# Fitting a nanobody to a DUF4325 domain

How do you grip a surface that mixes charged groups, exposed backbone and oily side chains? Covering the oily parts pays, but every polar group stripped of water needs a new partner. That is our problem with this DUF4325 domain-containing protein from Pseudomonadota.

Here is the target: MTTINVANDFSKWPAGRYRGDGPYSGEVFRDDVLVPALARAEIVEVQLDGARGYGSSFLEEAFGGLARLGKYTRQQLKERLKIVSLEDPSLPAEILFYIEKH

And here is our starting nanobody: AVQLQASGGGFVQPGGSLRLSCAASGFTSSIDRMGWFRQAPGKEREFVSAIKWNDGIAYYADSVKGRFTISRDNSKNTVYLQMNSLRAEDTATYYCAAIEFIEGDPPYLYFYWGQGTQVTVSS

Every structure and binding outcome here comes from computation, not experiment. Numbering runs sequentially along each chain, without an antibody scheme. Each mutant is built on the best design so far, the current lead, and mutations are always in the binder.

## CDR3 and its neighbours

The starting design has no reliable placement, so we cannot say what its residues touch. We begin in the CDR3 loop with arginine in place of Phe101. Introducing it lowers predicted affinity, and there are no trustworthy contacts to tell us why.

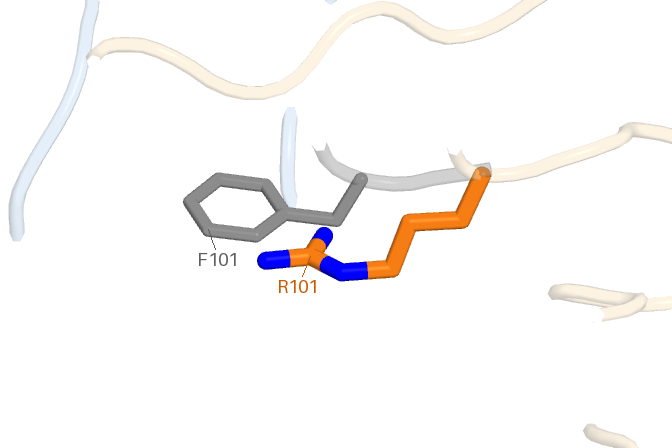
Arginine (new, orange) in place of Phe101 (old, gray), with no target residue, otherwise blue, near enough to draw. Each close-up shows one of several predicted models, with close polar atoms joined by dashes; only those that persist from model to model count as bonds in the text.

Next comes glutamine in place of Pro107. Computationally, this mutant binds less favorably than the current lead, and its placement remains uncertain.

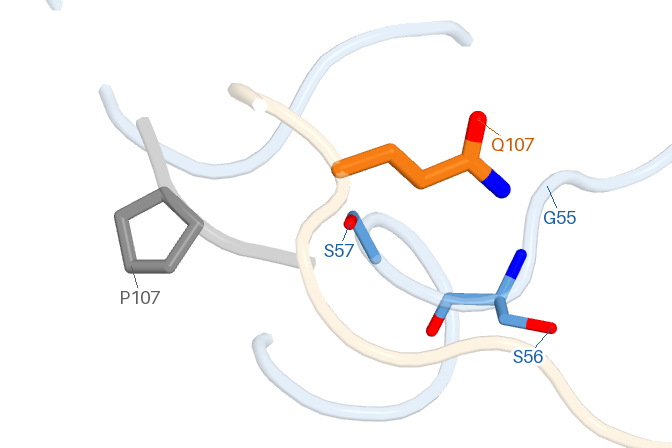
Glutamine in place of Pro107 near target Gly55, Ser56 and Ser57, with the old binder overlaid.

What about isoleucine in place of Pro107? This is probably the weaker binder, again without a settled position. Since polar and oily replacements both lose, proline's backbone restraint may matter.

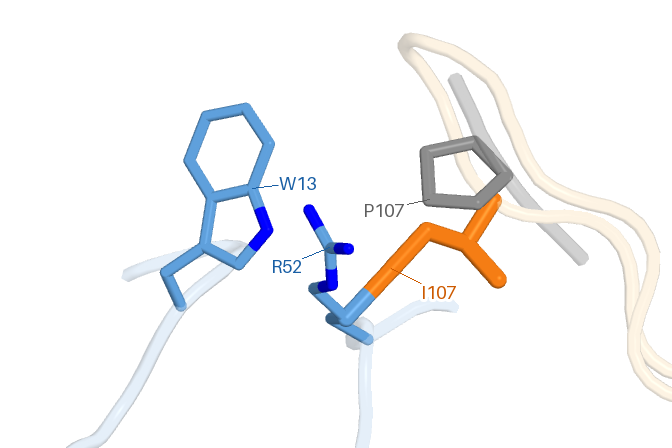
Isoleucine in place of Pro107 near target Trp13 and Arg52, with the old binder overlaid.

Now take valine in place of Ile57 and arginine in place of Tyr59, both in CDR2, with leucine in place of Phe111 in CDR3. Together they lower predicted affinity. With no dependable complex, we cannot divide the blame.

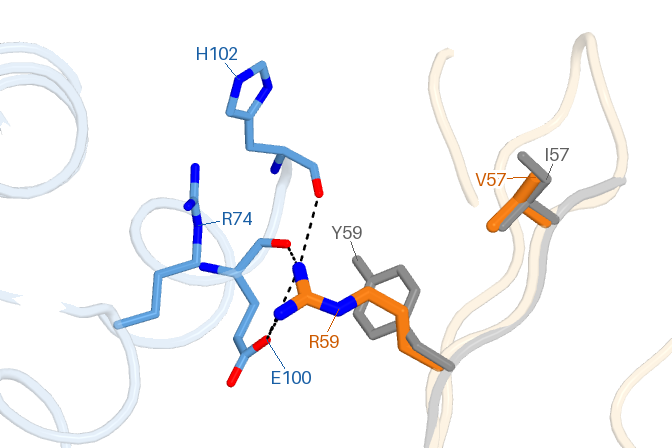
Arginine in place of Tyr59 and valine in place of Ile57, with target Arg74, Glu100 and His102 and the old binder overlaid.

## The CDR1 loop

We try tyrosine in place of Asp32, exchanging a charge for a ring. In the calculation, it compares unfavorably with the current lead. The placement is still too uncertain to offer a reason.

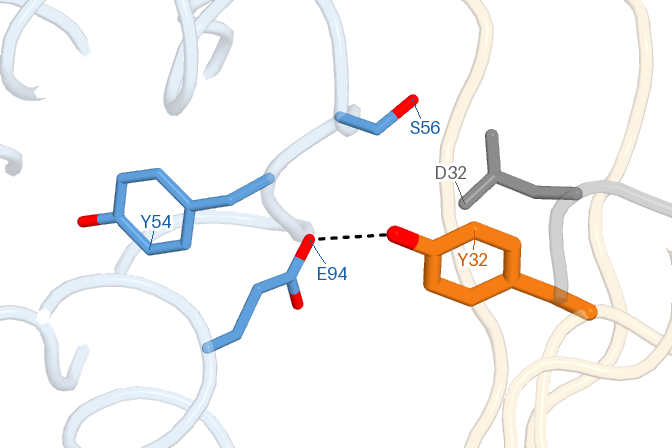
Tyrosine in place of Asp32, with target Tyr54, Ser56 and Glu94.

Next door, we put lysine in place of Arg33, keeping the positive charge. This mutant is probably the stronger binder, and it becomes the current lead. We now have a credible complex, where Lys33 forms salt bridges with target Asp88 and Glu94 and a hydrogen bond to target Ser90. Its compact ammonium tip plausibly fits among these oxygens better than arginine's broad, flat end.

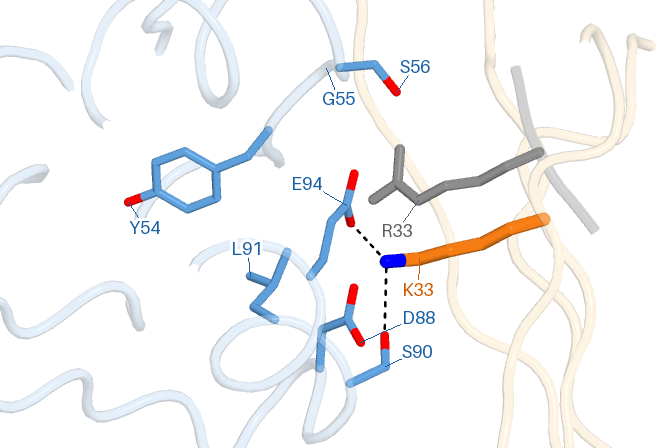
Lysine in place of Arg33, with target residues including Asp88, Ser90 and Glu94.

## Across CDR2 and CDR3

Consider glycine in place of Tyr108, whose ring rests on target Arg52. Predicted affinity stays about the same, and we keep the tyrosine. Glycine only grazes that arginine, suggesting that the ring contributes little at this stage.

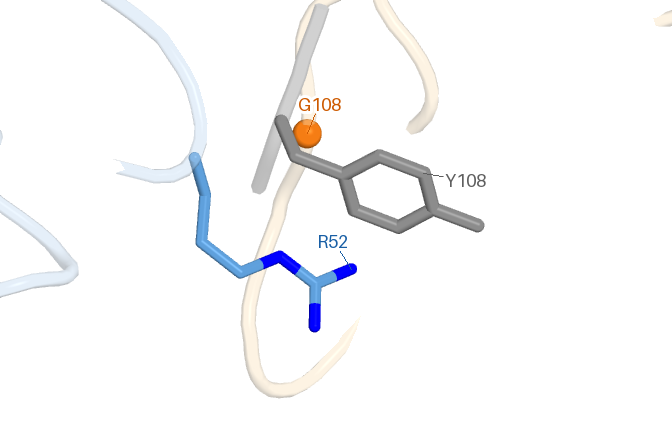
Glycine in place of Tyr108, beside target Arg52.

The next mutant has asparagine in place of Tyr59 and leucine in place of both Pro106 and Phe111. Tyr59 lies along target Ala93, Glu94 and Phe97, hydrogen bonding to the glutamate. Pro106 meets target Trp13, and Phe111 covers target Asp88 and Pro89. Computed binding is far less favorable than the current lead's. The reliable placement disappears, perhaps because several supports change at once.

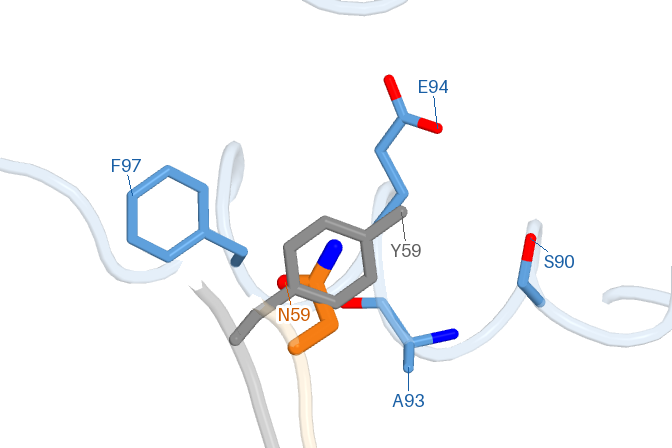
Asparagine in place of Tyr59, with target Ser90, Ala93, Glu94 and Phe97.

Now we combine serine in place of Ile31, arginine in place of Lys52 and arginine in place of Phe101. Of these, only Lys52 steadily touches the target, at Ser56 and Glu94. This mutant is predicted to be much the stronger binder, and we carry all three mutations forward.

The binder's Arg52 keeps the salt bridge to target Glu94, lies against target Gly55 and Ser56, and hydrogen bonds to the backbone of target Tyr54. Binder Asp55, Ile57 and Tyr59 also gain contacts with target Ser56, Tyr98 and Ser90, respectively. Arginine's ability to serve several partners may explain the gain, since Ser31 and Arg101 make no lasting contact, but no mutation is isolated here.

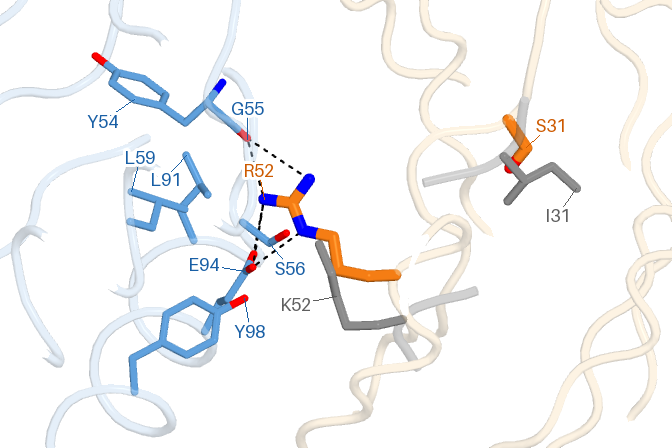
Arginine in place of Lys52 and serine in place of Ile31, with target residues including Tyr54, Ser56 and Glu94.

Then comes tryptophan in place of Ala58, which just brushes target Phe97. Introducing it raises predicted affinity, giving a new current lead. Yet tryptophan also only brushes that ring, and binder Tyr59 loses its packing against target Ser90. The contacts do not explain this gain.

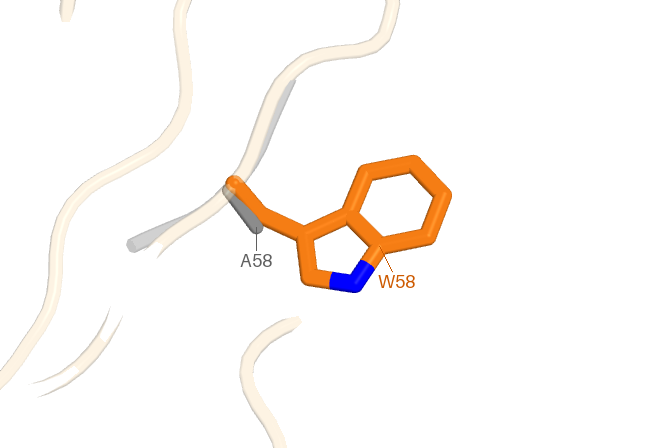
Tryptophan in place of Ala58, with no target residue near enough to draw.

We next put tyrosine in place of Lys33, phenylalanine in place of Trp58 and valine in place of Phe111. The old residues respectively bridge the target's acids, skim its Phe97, and cover its Asp88 and Pro89. Computationally, this mutant binds far less favorably, and no convincing complex remains. Losing lysine's charge is a likely cause, though the other mutations may contribute.

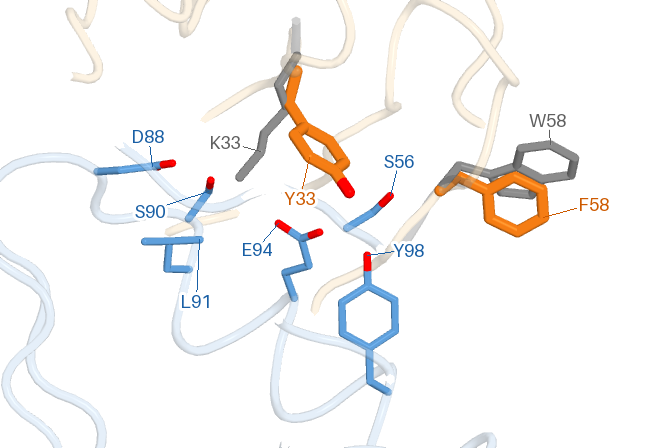
Tyrosine in place of Lys33 and phenylalanine in place of Trp58, overlaid on the earlier complex near target Asp88, Ser90 and Glu94.

Try alanine in place of Trp58, glycine in place of Pro106 and methionine in place of Leu109. Trp58 skims target Phe97, Pro106 leans on target Trp13 and Arg52, and Leu109 meets target Gly53 and the Arg52 backbone. This is probably a much weaker binder than the current lead. Alanine and methionine preserve their positions' contacts, but glycine lets go, and binder Arg52 and Ile57 lose target Gly55 and Tyr98, respectively. A floppier loop may compound the cost of undoing the tryptophan.

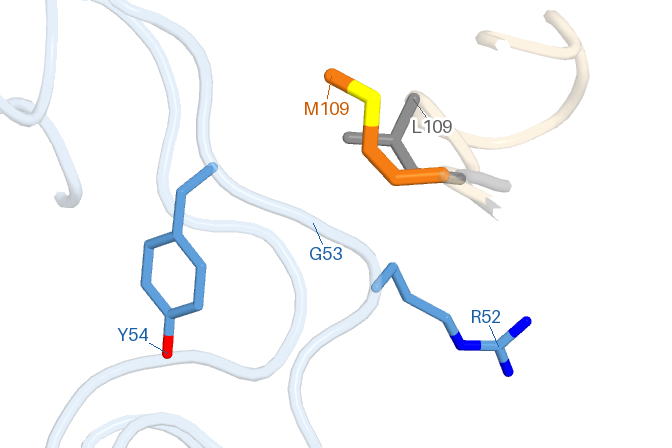
Methionine in place of Leu109, with target Arg52, Gly53 and Tyr54.

## CDR3 and the target's loops

Here we have phenylalanine in place of Ile99, methionine in place of Asp105 and tryptophan in place of Phe111. Ile99 hardly reaches target Asp88, Asp105 has no steady partner, and Phe111 covers target Asp88 and Pro89. These mutations raise predicted affinity, and all join the current lead.

Both new rings press on target Asp88, and Trp111 hydrogen bonds to it, which a phenylalanine side chain cannot do. Met105 stays free. Binder Arg101 now bonds to the backbone of target Arg52, while some packing is lost, including binder Pro106 on target Trp13. A snugger fit around the aspartate may be responsible, but the credit belongs to the set.

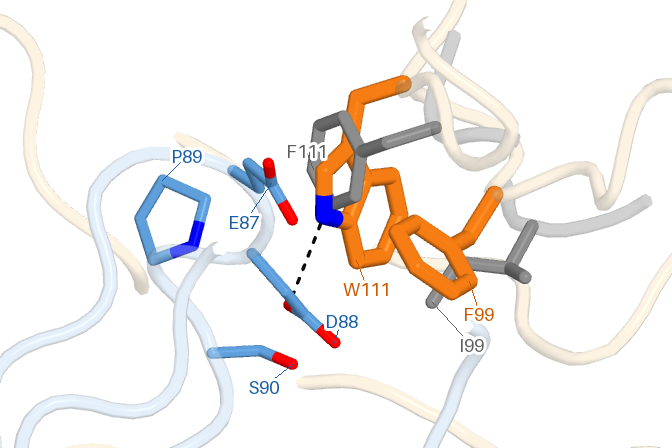
Tryptophan in place of Phe111 and phenylalanine in place of Ile99, with target Glu87 through Ser90.

Now take tryptophan in place of Leu109, which sits against target Arg52 and Gly53. Computed binding is comparable, so leucine stays. Tryptophan trades that packing for a hydrogen bond to the backbone of target Arg52, apparently an even exchange.

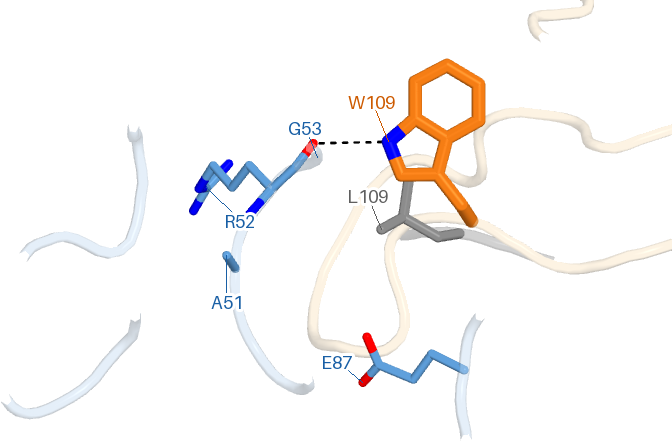
Tryptophan in place of Leu109, with target Ala51, Arg52, Gly53 and Glu87.

Another mutant brings asparagine in place of Tyr59, lysine in place of Glu103 and tryptophan in place of Tyr108. Tyr59 spans the target helix from Ser90 to Phe97, Glu103 has no steady partner, and Tyr108 now both rests on and hydrogen bonds to target Arg52. This is probably a far weaker binder than the current lead. Asn59 keeps only packing against target Ala93 and Glu94, Lys103 grazes target Arg52, and Trp108 disengages. Asparagine seems too short to do tyrosine's job, although its effect is not isolated.

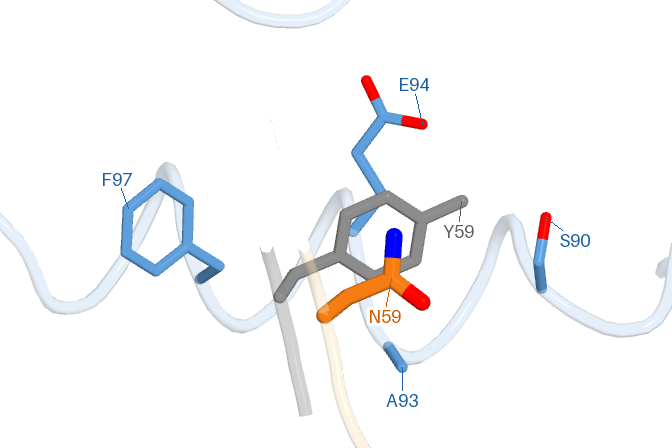
Asparagine in place of Tyr59, facing target Ser90, Ala93, Glu94 and Phe97.

Consider lysine in place of Gly56, glutamine in place of Pro107 and glycine in place of Tyr108. Of these, only Tyr108 holds the target, at Arg52. The combination lowers predicted affinity. Lys56 and Gly108 find no lasting partner, and Gln107 merely skims target Gly50 through Arg52 and Glu87. Glycine alone was tolerated earlier, so the cost may lie in losing tyrosine's newer hydrogen bond, or in the other mutations.

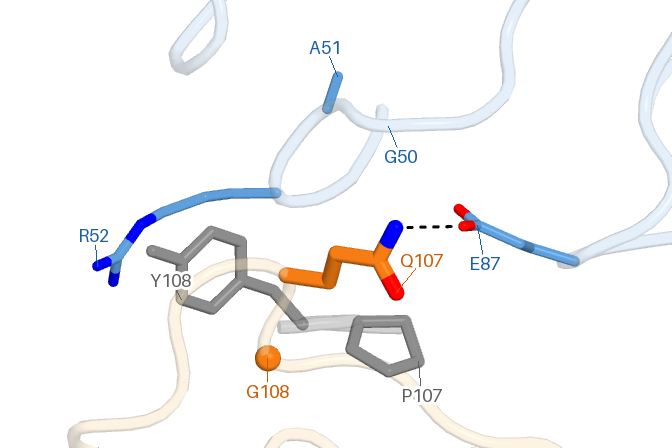
Glutamine in place of Pro107 and glycine in place of Tyr108 near target Arg52 and Glu87, with the old binder overlaid.

## The whole interface

The best design carries Ser31, Lys33, Arg52, Trp58, Phe99, Arg101, Met105 and Trp111. It has a confidently modelled interface and is predicted to bind far better than the start.

Its sequence is: AVQLQASGGGFVQPGGSLRLSCAASGFTSSSDKMGWFRQAPGKEREFVSAIRWNDGIWYYADSVKGRFTISRDNSKNTVYLQMNSLRAEDTATYYCAAFERIEGMPPYLYWYWGQGTQVTVSS

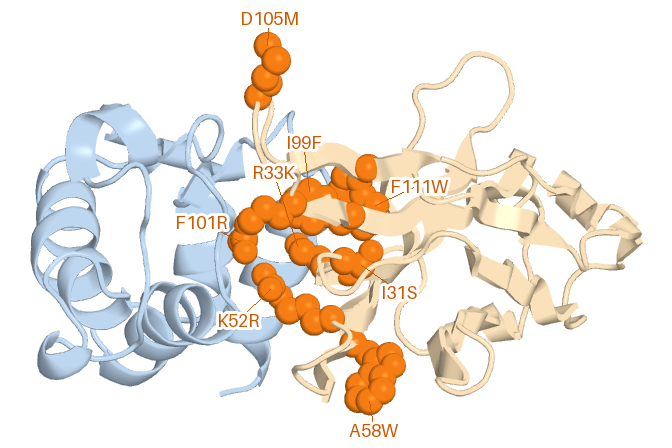
The final complex, with the target pale blue, the binder pale orange and mutated side chains as orange spheres.

So what does this target want? The predictions favor positive partners for its Asp88 and Glu94: most clearly lysine at binder position 33, joined by arginine at 52. They favor aromatics at binder positions 99 and 111 around that aspartate, with a hydrogen bond donor at 111. Along the target helix, they favor binder Tyr59, for its ring and hydroxyl, and oily Ile57 against target Phe97 and Tyr98. Binder Trp58 is favored for reasons unclear.

The binder's framework joins in, with Phe37 on target Pro89, Phe47 on target Ser90 and Ala93, and Asp62 and Lys65 pairing with target Lys78 and Glu100. Binder positions 108 and 109, beside target Arg52, appear more forgiving.

The predictions argue against removing the binder's charge at 33, shrinking its rings at 59 and 111, or replacing its CDR3 prolines, though most of those warnings come from mutations made together.